# Fitting a helical minibinder to 7,8-dihydroneopterin aldolase

A protein surface that mixes greasy side chains with exposed polar groups sets a binder two tasks: cover the hydrocarbon, and replace the hydrogen bonds that the polar groups would otherwise make with water. This site on 7,8-dihydroneopterin aldolase from Actinomycetes posed that problem for a 73-residue minibinder.

Target sequence: MDKIILTGISAVGFHGVHDFERKNGQSFSVDVEIGLDLSKAGKNDELNQTIDYSLVVGMVINILTGPPVNLIEKVAELISEDILKNFMQAKSVSVVIHKPEAPVGAQILDVAVRIERVR

Starting binder: SLLEEYFREFAEAVEAAGGNLSRRELQEIFNKFKERFKEELEAQGFSSQEVIKELFEFQILYQEFQKEYFARQ

Modelled complex:
């Protein structure tokens, strides 16, 4: 299945369970893959036959900077739900959210969650 | 424009808050006005994609405001 791929959509957010996360914030980044048939848009060069990826970027940033939630799993769920709700052409969505500054008591390079949802 | 009206009200609320807001406090005020703006766009019959566009423009204005706000610290 063809995919639109957005990589490294980043913003500062306040998601997390710890007081310092809720007070100070941290950088999150999101990768999105949206499954849809791109053959008509590619053949006809018409924007209405695809998903405007700038709207997807705006939606993701809106959620990353929005009201804080506890779990990055919830952030990913909100993103996938909004994409499927607002873009009926989307047949599937894969969301990876990265929380590299997660307070896990050890030095690590990244903490990430991937979810996949289908229509 | 409705965007300019809501952003002006946000800026006034930040001024009324007395200055020296934390990043979290500034974000909380912004999120309140963003939600009000979203609700008004929906009430006026804007489509979901038009709402997304308007909210993204609102967010861009906020990012510039935020940079200027903390540059003065």
């Amino acid at each position: 299945m063809d995919k639109i791929i957005l990589t490294g959509i980043s913003a500062v957010g306040f998601h997390g369970v710890h007081d310092f996360e809720r007070k100070n914030g941290q950088s999150f980044s999101v990768d999105v893959e949206i499954g849809l048939d791109l053959s008509k848009a590619g053949k006809n060069d018409e924007l209405n036959q695809t998903i405007d990826y700038s709207l997807v970027v705006g939606m993701v940033i809106n959620i990353l900077t929005g009201p804080p939630v506890n779990l990055i799993e919830k952030v990913a769920e909100l993103i996938s739900e909004d994409i499927l709700k607002n873009f009926m052409q989307a047949k599937s969505v894969s969301v990876v959210i990265h929380k590299p500054e997660a307070p896990v008591g050890a030095q690590i390079l990244d903490v990430a969650v991937r979810i996949e949802r289908v229509r | 424009s409705l965007l300019e009206e809501y952003f002006r009200e946000f800026a006034e609320a930040v001024e009324a808050a007395g200055g020296n807001l934390s990043r979290r406090e500034l974000q909380e005020i912004f999120n309140k006005f963003k939600e009000r703006f979203k609700e008004e766009l929906e009430a006026q019959g804007f489509s979901s994609q038009e709402v997304i566009k308007e909210l993204f423009e609102f967010q861009i204005l906020y990012q510039e405001f935020q940079k200027e706000y903390f540059a003065r610290q």

All structures and binding effects here were computed, not measured, and may be mistaken. Each variant was built from and compared with the reference, meaning the best design up to that point.

## Helix 3 and the target's helical face

K53A, in the binder's helix 3, was predicted to be helpful. Lysine had rested against target Leu55, which alanine only grazed. The smaller contact did not explain the gain, though removing a flexible, charged chain from beside a leucine may have helped. This variant became the reference.

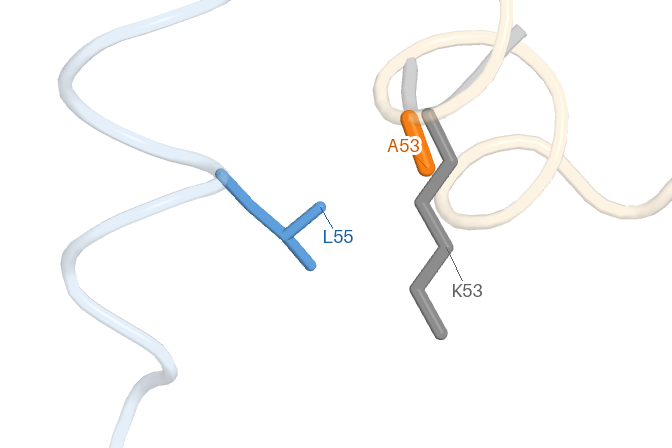
K53A beside target Leu55, with the old side chain in gray, the new one in orange and the target in blue. Each close-up shows one of several predicted models, with close polar atoms joined by dashes; the text goes by what most predictions agree on, which may be fewer bonds.

Predicted binding was much weaker with F56I. The binder's phenylalanine had covered target Val57 and Gly58, while the isoleucine variant could not be placed reliably. Glycine leaves a flat patch on a helix, which plausibly suited a ring better than a branched chain.

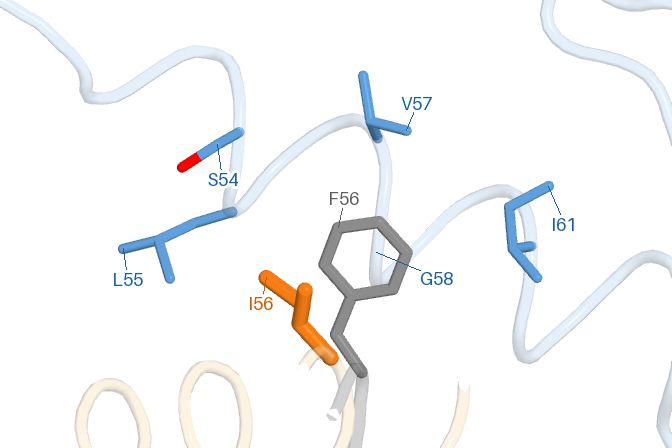
F56I with target Val57, Gly58 and Ile61.

Q59Y was predicted to be highly advantageous and was carried forward. Glutamine had contacted target Ile61 and Thr65, hydrogen bonding to the latter. Tyrosine kept both neighbors without that bond, suggesting that a broad aromatic surface was worth more here.

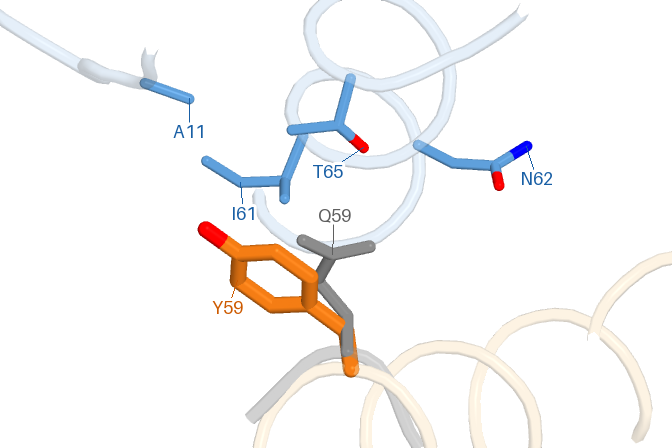
Q59Y with target Ile61 and Thr65.

The prediction for F56S was very damaging. Where the ring had lain across target Val57 and Gly58, serine scarcely reached Gly58. Like isoleucine, it probably could not replace the ring's coverage, and the binder kept Phe56.

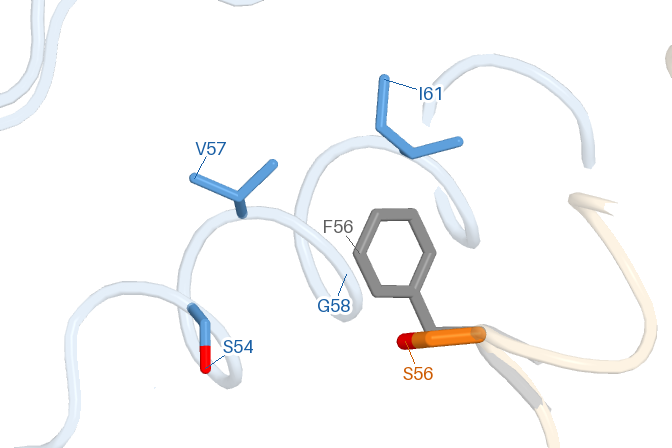
F56S near target Val57 and Gly58.

## Around target Asn62 and Thr65

Together, F30M and K34R in helix 2 made predicted binding stronger, and both entered the reference. Binder Phe30 had lacked a lasting target contact, and methionine only brushed target Thr65. Binder Lys34 had hydrogen bonded to target Asn62, whereas arginine lay against it and bonded to the side chains and backbones of both Asn62 and Thr65. Binder Phe56 meanwhile lost touch with target Val57. Arginine's branched array of donors suits such a site, but this pairing could not assign credit to either mutation.

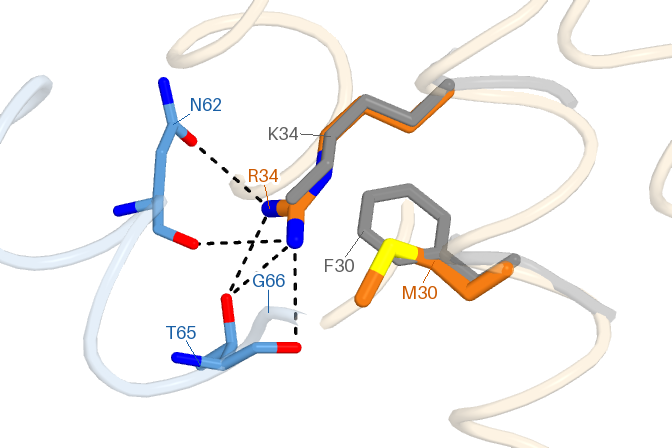
F30M and K34R with target Asn62, Thr65 and Gly66.

Combining A53W with F56I was predicted to be very harmful. Tryptophan expanded alanine's faint contact to cover target Ser54 and Leu55. Isoleucine kept target Gly58 but lost Ile61, and binder Gln49 let go of target Asn86 and Phe87. Given its earlier result, F56I was a likely contributor, although tryptophan's own effect remained unknown.

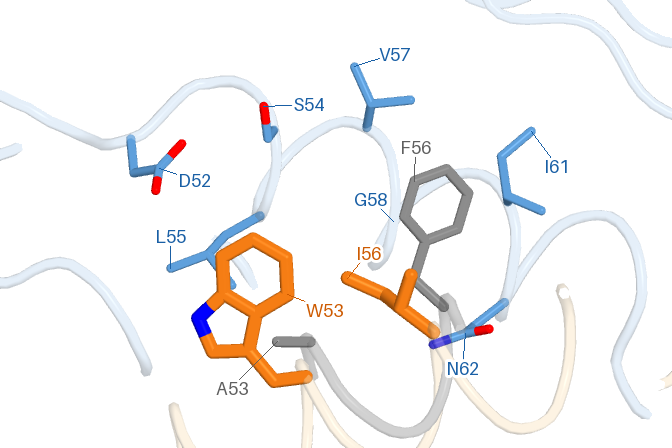
A53W and F56I with target Ser54, Leu55, Gly58 and Ile61.

A53P with Y59I gave far weaker predicted binding. Proline sat against target Leu55, while isoleucine retained only Thr65 of tyrosine's target partners. Binder Ile52 traded target Asn86 for Gly58, and binder Gln27 stopped resting on target Thr65. Proline may have disturbed the helix, the ring may have been missed, or both.

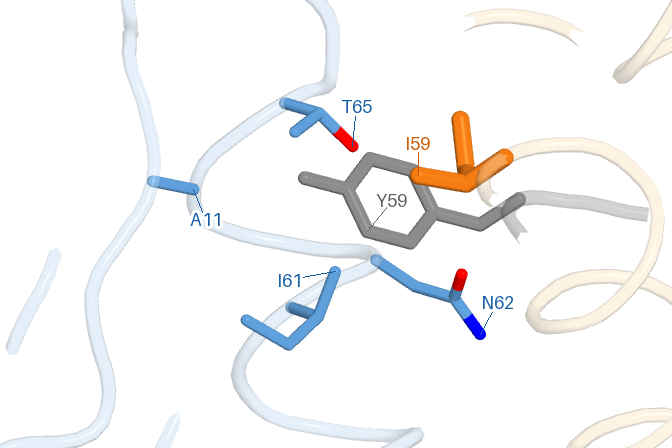
Y59I near target Ile61 and Thr65.

R34S was predicted to be severely damaging. Serine made no persistent target contact, so the hydrogen bonds from this position to target Asn62 and Thr65 vanished. Binder Phe56 also lost target Ile61. Serine can donate a hydrogen bond, but it apparently lacked the reach.

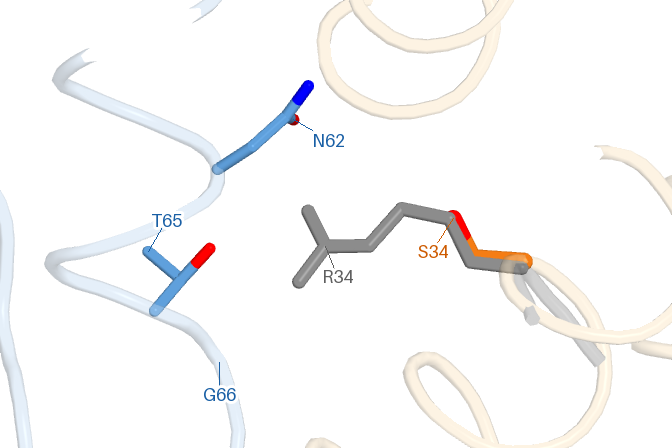
R34S with target Asn62 and Thr65.

N31L weakened predicted binding. Asparagine had touched target Gly66 and bonded to the backbone of Thr65. Leucine added contact with target Pro67, but its hydrocarbon could not make that bond. Binder Gln27 also lost its packing against target Thr65, and binder Arg34 its bond to the target's Asn62 side chain. The extra nonpolar contact seemed a poor trade.

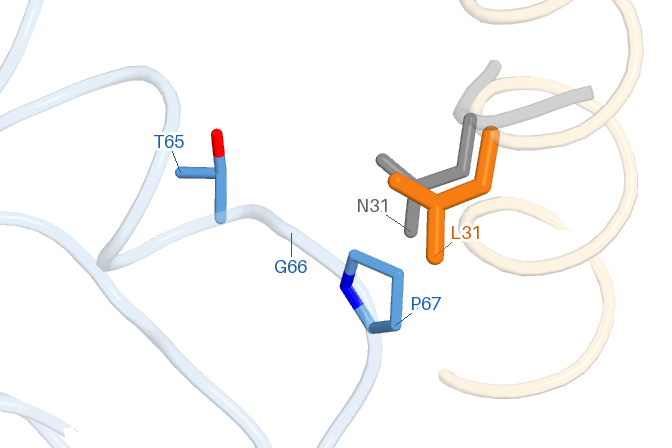
N31L beside target Thr65, Gly66 and Pro67.

The pair R34M and Q49A was predicted to be highly harmful. In the reference, binder Arg34 bonded to target Asn62 and Thr65, while binder Gln49 lay against target Leu55 and Phe87 and bonded to the Asn86 backbone. Neither replacement offered those donors, but without a dependable model of the complex, the cause stayed uncertain.

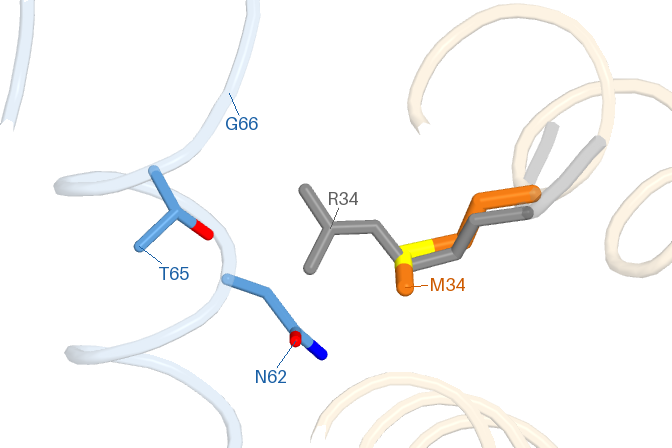
R34M with target Asn62, Thr65 and Gly66.

## The start of helix 2 and target Phe14

R24G was predicted to be advantageous and joined the reference. Arginine had leaned on target Phe14 and Lys23, whereas glycine formed a backbone-to-backbone hydrogen bond with Lys23. Binder Ser22 now met target Lys23, binder Arg23 met target Phe14, and binder Asn31 bonded to the target's Gly66 backbone, though binder Gln27 lost its packing against target Thr65. Removing the side chain probably let the main chains approach each other.

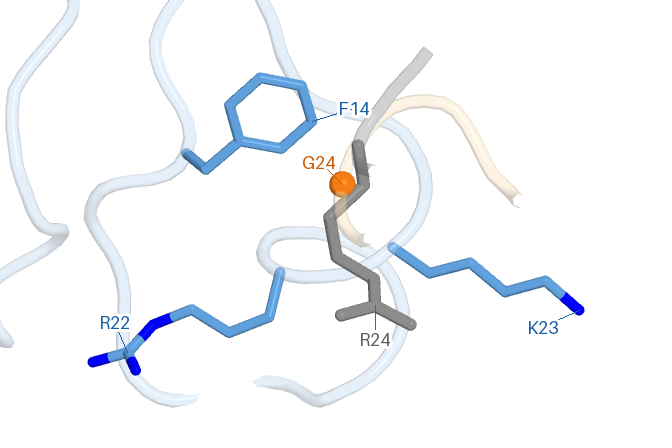
R24G with target Phe14, Arg22 and Lys23.

With G24F, predicted binding was weaker. The ring contacted target Phe14 and Lys23, and binder Gln27 settled back against target Thr65. However, glycine's backbone bond disappeared, along with the recent gains at binder Ser22, Arg23 and Asn31. The ring may have acted as a spacer.

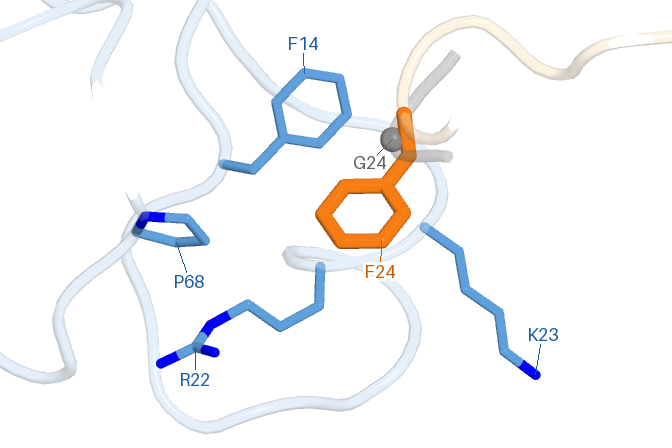
G24F near target Phe14 and Lys23.

G24Y was likewise predicted to be harmful. Tyrosine reached target Phe14, Arg22 and Lys23, yet gave up the same backbone bond and neighboring contacts. Arginine, phenylalanine and tyrosine had all trailed glycine, pointing to bulk as the shared problem.

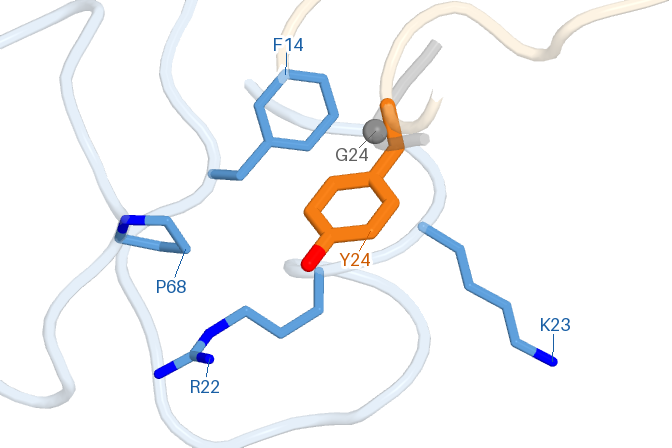
G24Y with target Phe14, Arg22 and Lys23.

## The start of helix 3 and target Asn86

Q49F was predicted to be damaging. Phenylalanine kept glutamine's contacts with target Leu55 and Phe87 and also lay against Asn86, but could not hydrogen bond to its backbone. Despite its greasy neighbors, this position appeared to benefit from a polar tip.

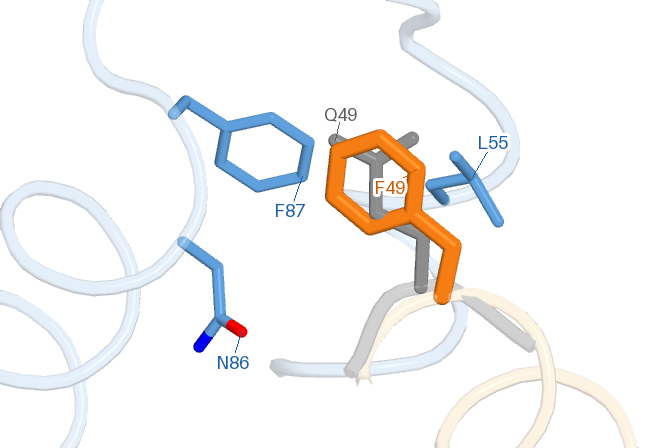
Q49F with target Leu55, Asn86 and Phe87.

Predicted binding grew stronger with S48G, which was kept. Serine's hydrogen bond to target Asn86 gave way to a glancing contact, and binder Arg34 lost its bond to the target's Asn62 side chain. In exchange, binder Asn31 reached target Pro67 and binder Ile52 reached target Phe87. The local contact did not account for the gain, which may have come from a small reseating of the binder.

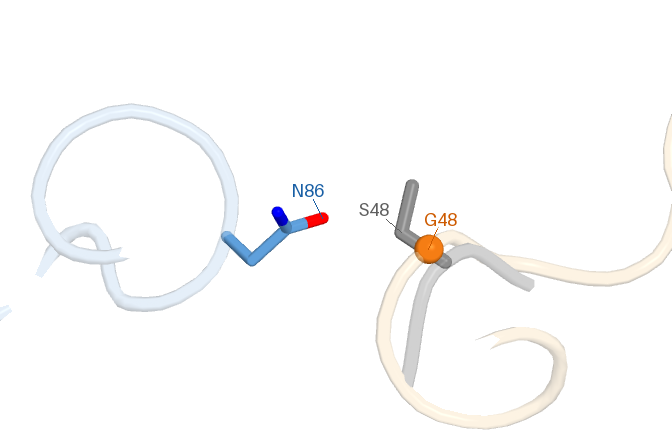
S48G beside target Asn86.

## Helix 2 along the target's loops

G24R combined with N31S was predicted to be very damaging. Arginine contacted target Phe14 and Lys23 and bonded to the Arg22 backbone, replacing glycine's bond to Lys23. Serine only skimmed target Thr65, Gly66 and Pro67, without asparagine's bonds to the backbone. Binder Gln27 and Arg34 gained bonds to target Val12 and Asn62, respectively, but binder Ser22 and Arg23 lost their contacts, and binder Ile52 lost its backbone bond to target Asn62. Either mutation could have contributed.

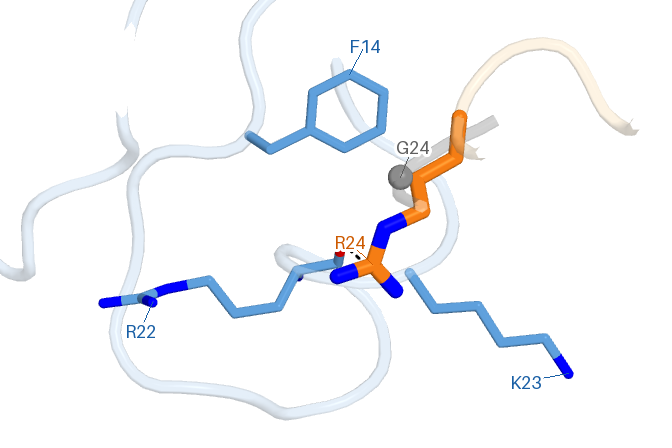
G24R with target Phe14, Arg22 and Lys23.

## The whole interface

The best design carried R24G, F30M, K34R, S48G, K53A and Q59Y. Its interface was modelled with confidence, and its predicted binding was much stronger than that of the starting binder.

Final binder: SLLEEYFREFAEAVEAAGGNLSRGELQEIMNKFRERFKEELEAQGFSGQEVIAELFEFYILYQEFQKEYFARQ

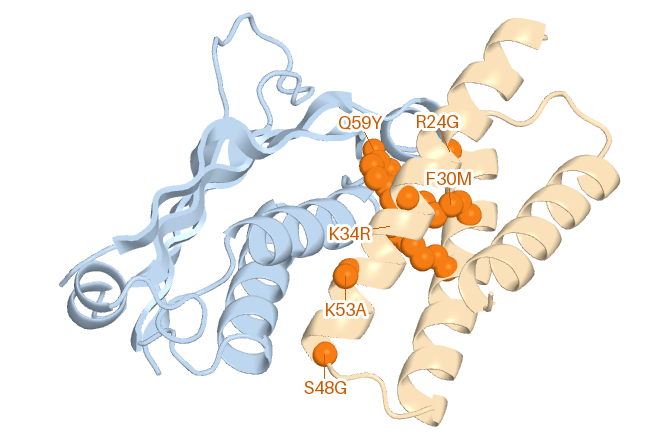
The final complex, with the target in pale blue, the binder in pale orange and the side chains that differ from the start as orange spheres.

On binder helix 2, the predictions favored hydrogen bond donors that reach the target's backbone: Arg34 at target Asn62 and Thr65, and Asn31 at target Thr65 and Gly66. On helix 3, they favored aromatic rings, with Phe56 over target Gly58 and Ile61, and Tyr59 against target Ile61 and Thr65. Binder Gln49 supplied both packing and a bond to the target's Asn86 backbone. Binder Gln27 and Ile52 also lined the interface, but were never varied.

Small residues were preferred elsewhere on the binder, with glycine at 24 and 48 and alanine at 53. The predictions argued against bulk at 24, smaller nonaromatic residues at 56, a short chain at 34, and trading the amides at 31 and 49 for hydrocarbon.